A Helical Minibinder on the Tryptophan Loop of an AbiEi Family Antitoxin

The binder in this post covers a patch made of two neighboring loops, the start of a helix and the edge of a strand. The patch is mostly greasy, with an exposed tryptophan at one end and a pocket lined by phenylalanines at the other, and acidic side chains are scattered between them. It belongs to an AbiEi family antitoxin domain-containing protein from Eubacteriales, part of a type IV toxin-antitoxin system. The structures and the binding outcomes described here were all computed; none was measured in a laboratory.

Target sequence: MDSTTKIIELASQNNGIVTAAMISSAGISRGSLKYLADTGRLDQVSRGVYTLPEVWEDEFVSIQERYKRGVFALDTALFLHDLTDRTPHKFHMAFPYGYNTSSPKAAGILCSCKKEPYYSLGIALVDTPAGNTVRAYNAEKPYVKF

Starting binder, 84 residues: DEELEKEFEELFKEFKALKERFKELVKRRKDAKLEEALEKFEALFKIFEAFKENSDKSSEEELRKMINQLKFAIFKVQRLMLQL

Predicted starting complex, target first:
């Protein structure tokens, strides 16, 4: 199975989405990814994120791929867990203490920083509205308040 | 099954209403990005409508897939409307 066929199959198995990270993990040349994008067999929807034609960008996937150290938090985590019906206006992410948040802030992301163990504690896998898996903190319990 | 079909019908009705509201907003704003999004929503609506008309041929798996696509379409419309 050649590289382009493997990439299309990976995308098909992943809701029409393939990332540069997935390609690297599979040992596939990024040149094959660029070829598919240049020929219109994939659409590049953001840096390092590609979709099959007709597949809409999932912003949660795109943001997570761009800011791999970020974890969806607060109102955004509640939305992803189906604990609120309010569609987010801006996404919240938590980053490790000392992380430079200039880039995500410029992209309109509401950022906080957490020291260990609080950064690592409570990270869960959750499905986006499109059915893709991202990382978000578990919902806060009432006694762990603002 | 009957619960899934009911969920599809409710989501389809919700998406239709949101799409019509979005269409009105697009009319007021001569914005090529918004017009492109409306074209995509109209195309999706036709797909969902065709699925509804042929639902007796659908498996439970196909119905669940279509429900998820409707939920995502609703999310996208709401995201765009919040940015206006």
């Amino acid at each position: 199975m050649d590289s382009t066929t493997k990439i299309i199959e990976l995308a098909s198995q992943n809701n029409g989405i393939v990332t540069a990270a997935m390609i690297s993990s599979a040992g596939i040349s990024r040149g094959s990814l660029k070829y598919l994008a240049d020929t219109g067999r994939l659409d590049q929807v953001s840096r390092g994120v590609y979709t099959l034609p007709e597949v809409w960008e999932d912003e949660f996937v795109s943001i997570q791929e761009r800011y791999k150290r970020g974890v969806f938090a607060l109102d955004t985590a509640l939305f992803l867990h189906d604990l609120t019906d309010r569609t987010p206006h801006k996404f919240h992410m938590a980053f490790p203490y000392g992380y430079n948040t200039s880039s995500p802030k410029a992209a309109g992301i509401l950022c906080s920083c957490k020291k260990e163990p609080y950064y690592s504690l409570g990270i869960a896998l959750v499905d986006t509205p499109a059915g893709n898996t991202v990382r978000a903190y578990n919902a806060e319990k009432p006694y762990v308040k603002f | 099954d009957e619960e899934l079909e009911k969920e599809f019908e409710e989501l389809f009705k919700e998406f239709k209403a949101l799409k019509e509201r979005f269409k009105e907003l697009v009319k007021r704003r001569k914005d090529a990005k918004l017009e492109e999004a409306l074209e995509k929503f109209e195309a999706l609506f036709k797909i969902f409508e065709a699925f509804k008309e042929n639902s007796d041929k659908s498996s439970e798996e196909e119905l669940r897939k279509m429900i998820n696509q409707l939920k995502f379409a609703i999310f996208k419309v709401q995201r765009l409307m919040l940015q206006l």

On the target, the tryptophan is Trp56, in a loop that runs from Leu52 to Asp58. The second loop spans Thr87 to Phe91, and Phe60 and Phe79 line the pocket. Glu59 sits at the start of a helix, and Pro129 and Ala130 lie beside a strand. The binder is a bundle of three helices, and the second and third face the target. In the starting model, Lys40, Phe41 and Leu44 on helix 2 lay against Trp56. On helix 3, Phe72, Phe75, Lys76, Gln78 and Arg79 covered the rest. Each candidate below changed the parent sequence, meaning the best design so far.

1. The first candidate carried F41M + K76F + R79Q. In the parent sequence, Phe41 and Lys76 both rested on the target's Trp56. Arg79 did more: it formed a salt bridge with Glu59, packed against Thr87 and Phe91, and hydrogen-bonded through its side chain to the backbone of Pro88 and His89. The three swaps were predicted to leave the binder's hold on the target much looser than before, so the parent sequence stayed. The model could not settle on a reliable placement, so there are no new contacts to read. Glutamine has no charge to pair with Glu59, which may have mattered, but the three swaps cannot be told apart.

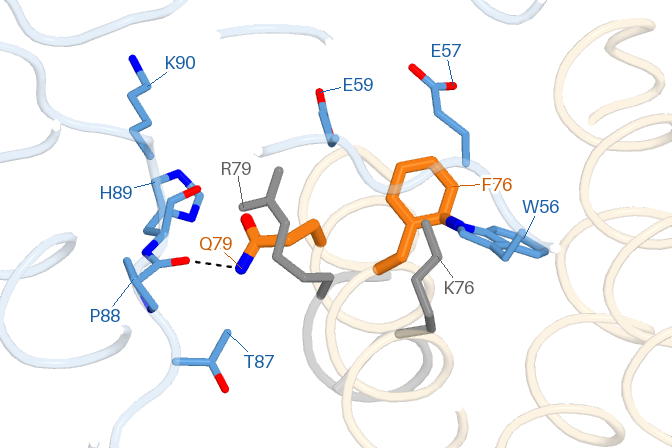
R79Q and K76F in close-up, with the old side chains in gray, the new ones in orange, and target residues including Trp56, Glu59 and His89 in blue. Dashes in these pictures mark polar contacts in a single prediction; a bond that most other predictions lack is treated as absent in the text.

2. Next came F41Y + F72Y + L82E. Phe41 lay on Trp56, Phe72 spanned Trp56, Pro129 and Ala130, and Leu82 had only marginal contact with the loop from Thr87 to His89. The complex formed by the target and this candidate was predicted to be looser than with the parent sequence, which was kept. Again the binding pose was too uncertain to describe. All three swaps add polarity to a largely greasy surface, a plausible cost that cannot be pinned on any one of them.

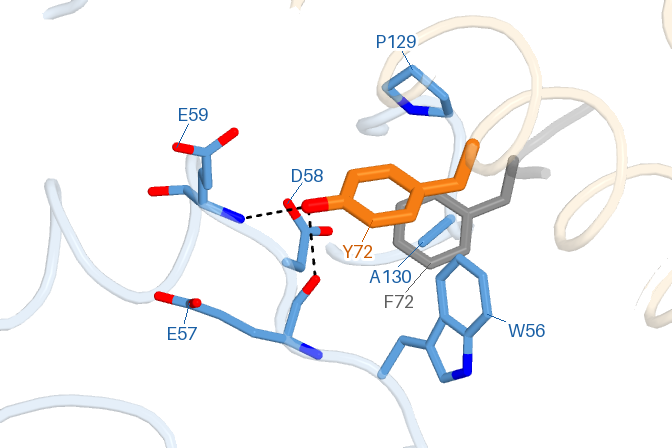
F72Y in close-up, with target residues including Trp56, Pro129 and Ala130.

3. This candidate had a single swap, K40D, at the position on helix 2 where Lys40 packed on Trp56. Relative to the parent sequence, K40D was predicted to make the interaction with the target stronger, and it was carried forward. Asp40 still packed on Trp56 in the model and also formed a hydrogen bond with it. That extra polar contact is a likely reason for the gain.

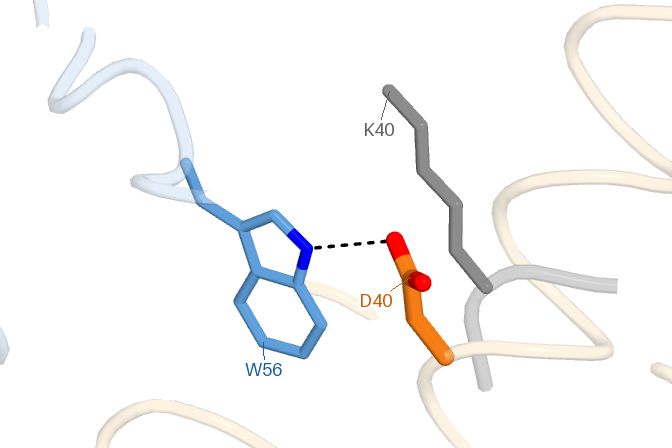
K40D in close-up, beside the target's Trp56.

4. K76M was also tested alone. In the new parent sequence, Lys76 packed on Trp56 and its side chain hydrogen-bonded to the backbone of Glu57. Within the binder, this change was predicted to decrease affinity for the target, and the parent sequence did not change. Met76 kept the packing on Trp56 but lost the hydrogen bond. Methionine is long and flexible like lysine, but it has neither the charge nor the hydrogen-bonding group, which probably explains the loss.

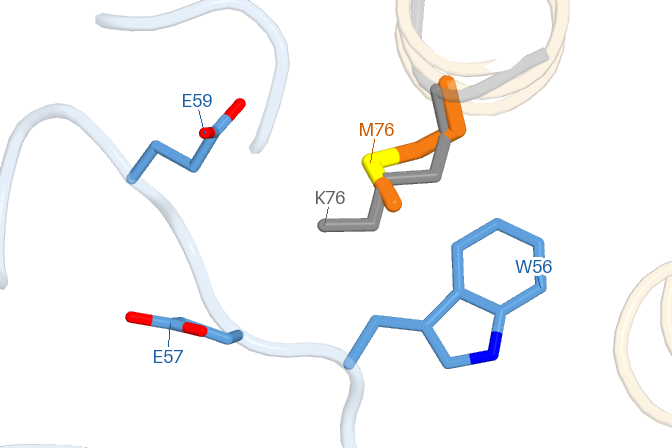
K76M in close-up, with the target's Trp56, Glu57 and Glu59.

5. Three neighbors on helix 3 changed together in F72H + F75H + K76A. Phe72 covered Trp56, Pro129 and Ala130. Phe75 filled the pocket formed by Phe60, Phe79, Thr87 and Pro129, and Lys76 made the contacts just described. The predicted consequence for binding was a severe impairment, and the candidate was dropped. No trustworthy pose came out of the model. Histidine is more polar than phenylalanine and alanine is far shorter than lysine, so greasy and polar contacts were probably both weakened, in shares that cannot be separated.

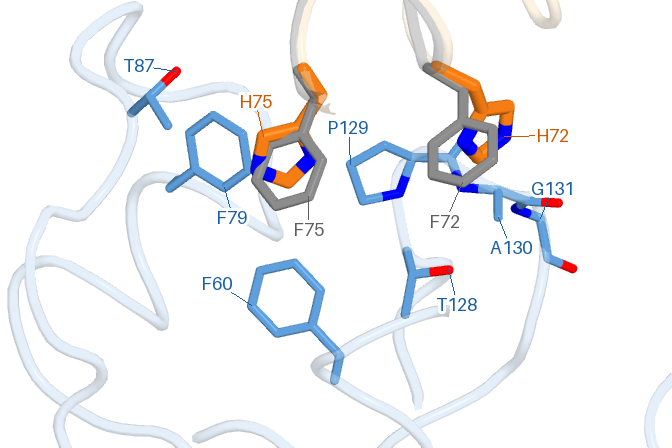
F72H and F75H laid onto the earlier design's pose, with target residues including Phe60, Phe79, Pro129 and Ala130.

6. F75E tested the pocket position by itself, replacing the phenylalanine that sat among Phe60, Phe79, Thr87 and Pro129. The swap was predicted to leave the binder's hold on the target far looser than that of the parent sequence, which remained in place. The model gave no dependable arrangement for Glu75. A negatively charged side chain is a poor match for a pocket lined by aromatic rings, and here no other swap shares the blame.

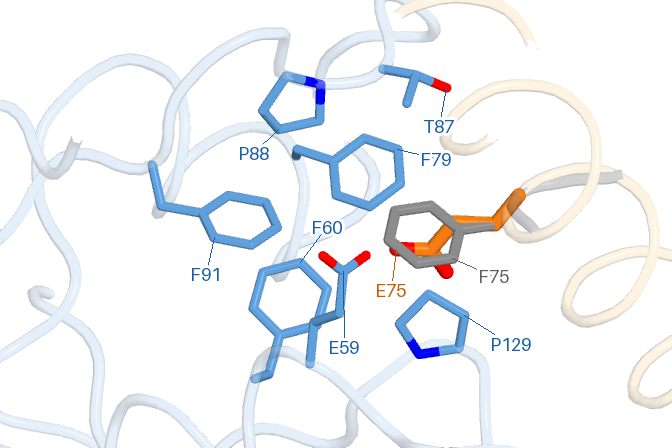
F75E laid onto the earlier design's pose, with target residues including Phe60, Phe79, Thr87 and Pro129.

7. L44Y + F72Y put two tyrosines where Leu44 had packed on Trp56 and Phe72 had packed on Trp56, Pro129 and Ala130. The complex with this candidate was predicted to be looser than with the parent sequence, so neither swap was kept. Yet both tyrosines found contacts. Tyr44 packed on Trp56 and hydrogen-bonded to the backbone of Glu54, while Tyr72 touched Trp56, Glu57, Asp58 and Ala130 and hydrogen-bonded to the backbone of Glu57 and Glu59. Elsewhere, Asp40 lost its hydrogen bond to Trp56, Phe75 let go of Pro129, and Lys76 exchanged its packing on Trp56 for a salt bridge with Glu59. Those losses may have outweighed the gains, but the contacts alone do not settle it.

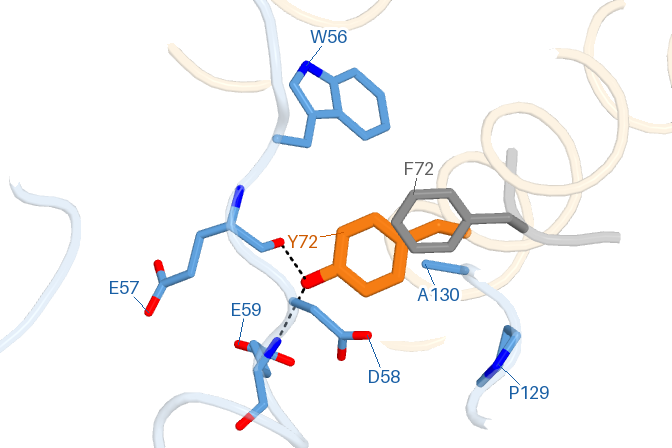
F72Y in close-up, with target residues including Trp56, Glu57, Glu59 and Ala130.

8. This candidate combined A43L + F72N + Q78E. Ala43 had no lasting contact with the target, Phe72 packed on Trp56, Pro129 and Ala130, and Gln78 packed on Thr87 and hydrogen-bonded to it. Relative to the parent sequence, the trio was predicted to make the interaction stronger, and it became the new parent. The binder shifted on the target. Leu43 still touched nothing there, Asn72 kept only Ala130, and Glu78 held Thr87 just as glutamine had. Ile47 moved onto Trp56, Asn68 onto Ala130 and Lys71 onto Pro129, while Asp40 and Phe41 came away from Trp56 and Arg79 from Thr87. The contacts do not show which swap helped, or why.

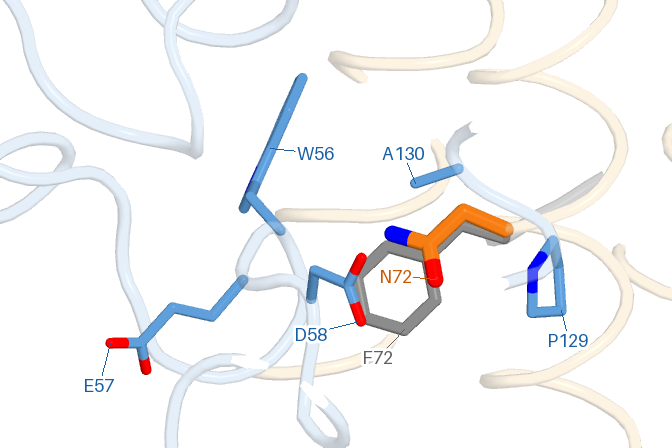
F72N in the new pose with the old binder laid over it, and target residues including Trp56, Pro129 and Ala130.

9. D40Q + A50M + R79Q followed. After the shift, neither Asp40 nor Ala50 had a steady contact with the target. Arg79 still had its salt bridge with Glu59, a hydrogen bond to the backbone of His89, and packing on Phe91. Within the binder, these changes were predicted to decrease affinity for the target sharply, and the parent sequence was retained. The modelled complex was too uncertain to interpret. Removing the positive charge opposite Glu59 is the likeliest cause, though the other two swaps were also present.

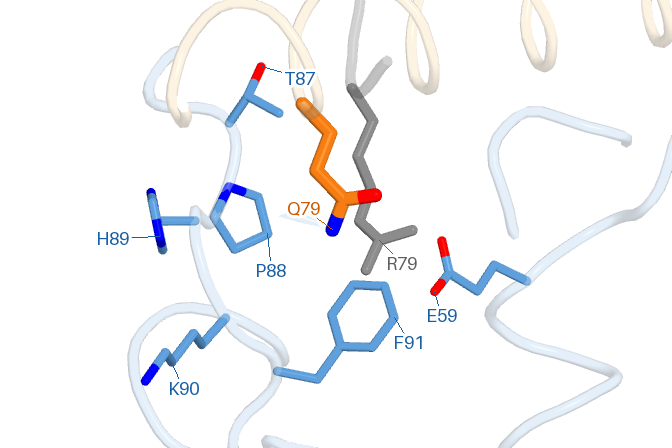
R79Q in close-up, with target residues including Glu59, His89 and Phe91.

10. N68M + Q83L changed two polar residues on helix 3: Asn68, which packed on Ala130, and Gln83, which packed on His89. The expected effect on binding was an impairment, and the parent sequence was left as it was. Met68 made only faint contact with Pro129, and Leu83 had no steady partner. The loss of both small contacts fits the result, without showing which counted more.

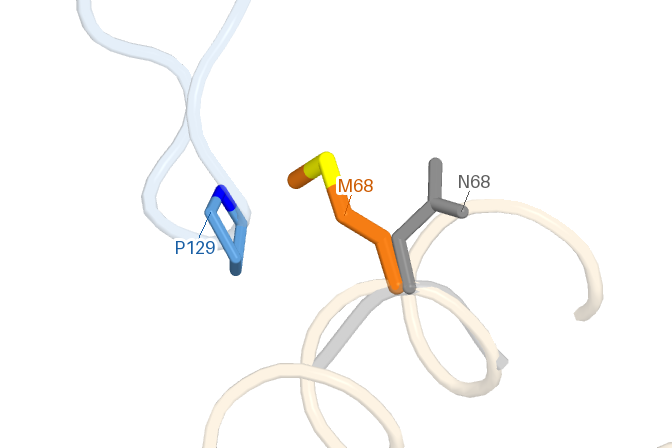
N68M in the new pose with the old binder laid over it, near the target's Pro129.

11. A50L + K76E paired a residue with no steady target contact, Ala50, with Lys76, whose side chain hydrogen-bonded to the backbone of Glu57. The pair was predicted to leave the binder's hold on the target much looser, and it was not adopted. No firm placement emerged. Glu76 would put a negative charge near the target's own Glu57 and Glu59, so repulsion is a reasonable suspicion, though A50L may have contributed.

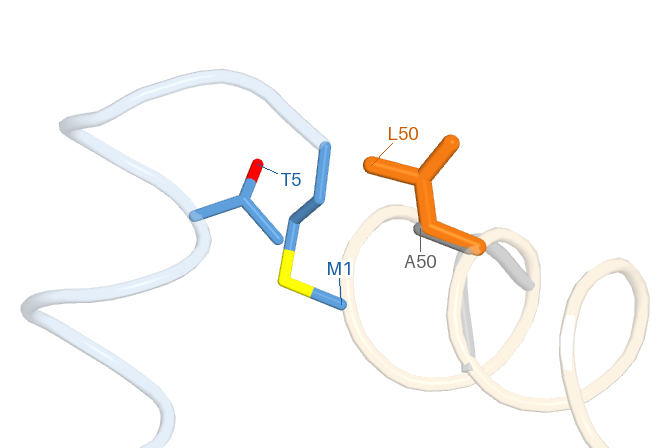
A50L laid onto the earlier design's pose, with the target's Met1 and Thr5.

12. Helix 2 took three swaps at once: L44Y + I47N + F51Y. Leu44 and Ile47 both packed on Trp56, while Phe51 had no steady contact. The complex with this candidate was predicted to be about as tight as with the parent sequence, which therefore stayed. Tyr44 kept Trp56 and hydrogen-bonded to the backbone of Glu54 and Trp56. Asn47 had only a slight contact with Glu54, and Tyr51 had none. The pose moved, returning Phe41 to Trp56, giving Lys76 a salt bridge with Glu57 in place of its backbone hydrogen bond, and adding a bond from Arg79 to the backbone of Pro88. Gln83 lost His89. New polar contacts may have offset the packing lost at Ile47.

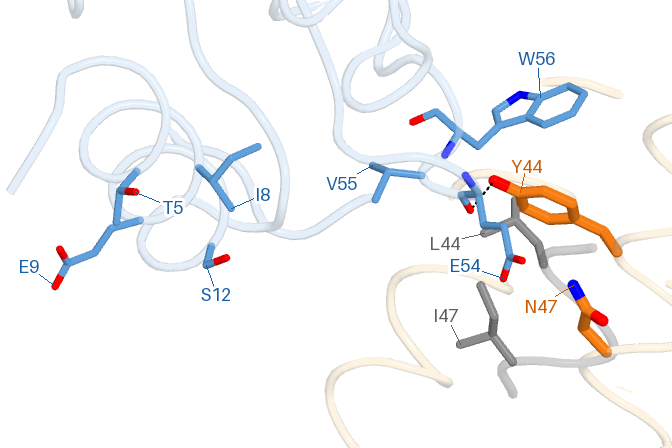
L44Y and I47N in close-up, with target residues including Ser12, Glu54 and Trp56.

13. Q69A + K71R + R79I came next. Gln69 had no steady contact, Lys71 packed on Pro129, and Arg79 held Glu59, Phe91 and the backbone of His89. Relative to the parent sequence, this set was predicted to make the interaction with the target much weaker, and it was set aside. The model offered no reliable pose. Isoleucine can neither pair with Glu59 nor form side-chain hydrogen bonds, which is the most plausible cause within a mixed set.

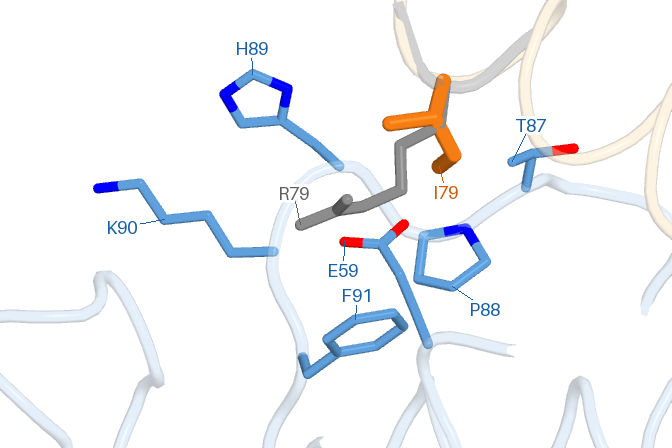
R79I laid onto the earlier design's pose, with target residues including Glu59, His89 and Phe91.

14. L44A + E78L altered Leu44, which packed on Trp56, and Glu78, which packed on Thr87 and hydrogen-bonded to it. Within the binder, the two changes were predicted to decrease affinity for the target, and the parent sequence held its place. Ala44 still reached Trp56 and Leu78 still packed on Thr87, but the hydrogen bond to Thr87 was gone. Asn72 gained one to the backbone of Trp56, evidently not enough to compensate. A smaller side chain at 44 and a nonpolar one at 78 could each explain the loss.

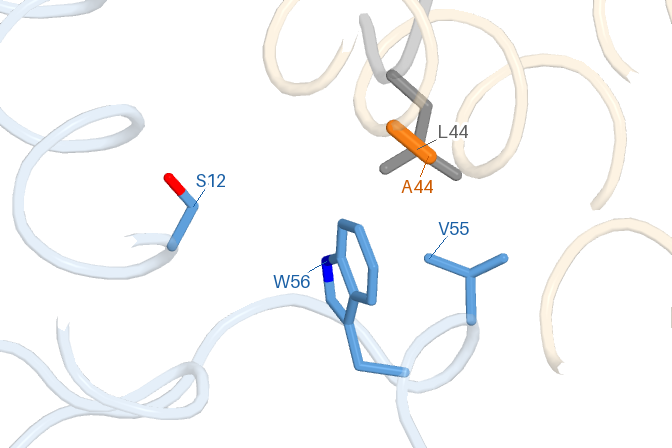
L44A in close-up, with the target's Ser12, Val55 and Trp56.

15. F41Y + K76E joined Phe41, which had no steady contact in this pose, with Lys76 and its hydrogen bond to the backbone of Glu57. The predicted result for binding was a severe impairment, and the parent sequence was kept. Once more the complex could not be placed with confidence. The reversed charge at 76, close to Glu57 and Glu59, is the likelier problem, but F41Y was not tested separately.

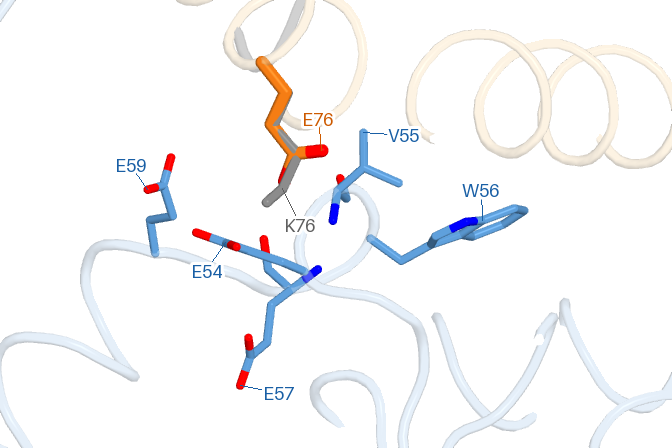
K76E laid onto the earlier design's pose, with target residues including Trp56, Glu57 and Glu59.

16. Q69N + R79Q changed Gln69, which had no steady contact, and Arg79, still bound to Glu59, Phe91 and the backbone of His89. The pair was predicted to leave the binder's hold on the target far looser than before, and it went no further. No usable pose was found. As Gln69 had been idle at the interface, the missing charge at 79 is the probable cause.

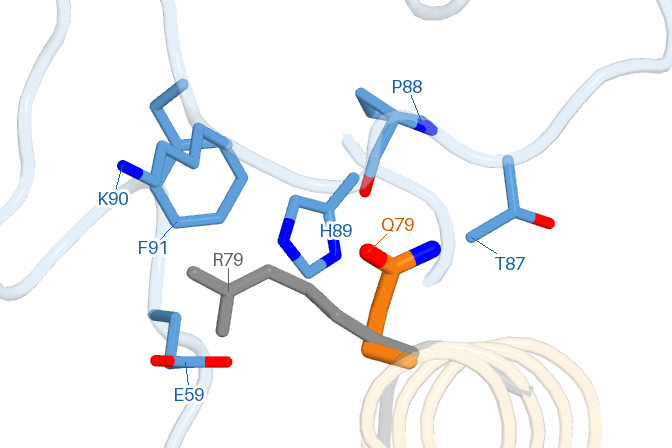
R79Q with its variant laid onto the earlier design's pose, and target residues including Glu59, Thr87 and Phe91.

17. R29E + D40K changed one residue on helix 1 and one on helix 2, neither with a steady target contact. The second swap brought back the lysine of the starting design, now in a different setting. The complex with this candidate was predicted to be much tighter than with the parent sequence, and it became the new parent. Lys40 formed a salt bridge with Asp43, hydrogen-bonded to the backbone of Pro53 and Val55, and packed on Trp56. Phe41 also regained Trp56, and Leu44 and Ile47 reached Glu54, though Ile47 left Trp56. Lys76 lost its backbone hydrogen bond and Gln83 lost His89. Opposite charges meeting at Asp43 probably helped; Glu29 touched nothing on the target, and its share is unknown.

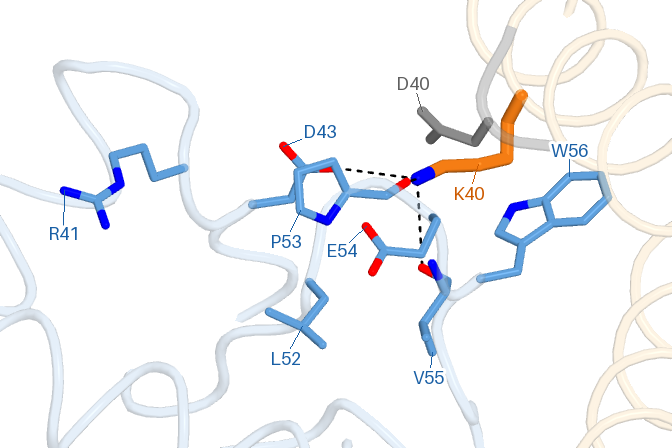
D40K in close-up, with target residues including Asp43, Pro53, Val55 and Trp56.

18. F41V + L44V + K65T trimmed helix 2 and altered the start of helix 3. Phe41 packed on Trp56, Leu44 on Trp56 and Glu54, and Lys65 only grazed Ser12. Relative to the parent sequence, the three swaps were predicted to make the interaction with the target much weaker, and they were rejected. Both valines still touched Trp56, but Val44 lost Glu54, Thr65 merely brushed Asn15, and Lys40 lost its salt bridge with Asp43. Valine is smaller than either residue it replaced, so thinner packing is a likely factor.

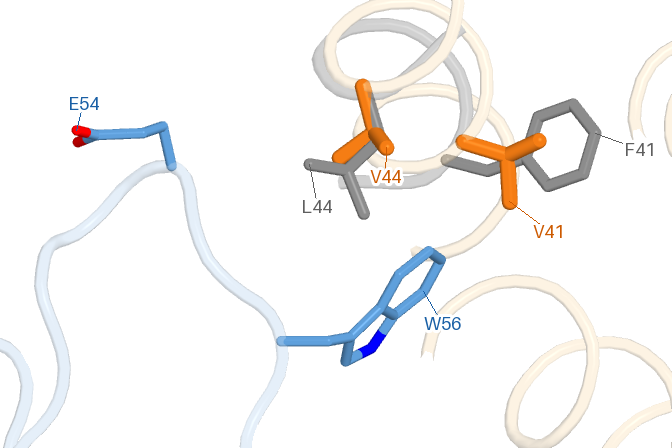
L44V and F41V in close-up, with the target's Glu54 and Trp56.

The best design overall was therefore the candidate with R29E + D40K. It differs from the starting binder by R29E, A43L, F72N and Q78E, with Lys40 back in its original place, and it is predicted to bind much more tightly than the start.

Final binder: DEELEKEFEELFKEFKALKERFKELVKREKDAKLEEALEKFELLFKIFEAFKENSDKSSEEELRKMINQLKNAIFKVERLMLQL

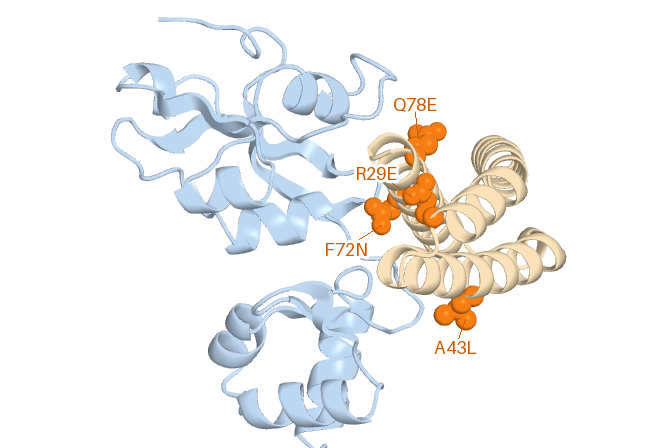
The whole final complex, with the target in pale blue, the binder in pale orange, and the side chains that differ from the start as orange spheres.

What does this target want from a binder? The predictions favor a greasy core framed by positive charge. At 75, they favor phenylalanine in the pocket of Phe60 and Phe79: glutamate alone was very costly, and histidine fared badly within a group. At 79, they favor arginine, which pairs with Glu59 and reaches the backbone of the neighboring loop. Every set that replaced it with glutamine or isoleucine fell far behind, though always with other swaps present.

Lysine suits position 76, near Glu57 and Glu59. Methionine alone was worse, and sets containing phenylalanine, alanine or glutamate were much worse. Position 40 depends on the pose: aspartate helped at first, but lysine, arriving with R29E, did far better once it could reach Asp43.

Against Trp56, the predictions favor phenylalanine at 41 and a bulky residue at 44. Leucine serves well at 44, while tyrosine was neutral in one set and part of a loss in another. Smaller residues there appeared only in losing sets. Asparagine at 72 and glutamate at 78 belong to the best design, where Asn72 hydrogen-bonds to the backbone of Trp56 and Glu57 and Glu78 to Thr87, but they arrived together with A43L, so their separate worth is unproven.

The things to avoid are negative charge at 75 or 76, loss of the positive charge at 79, and trimming the side chains that cover Trp56.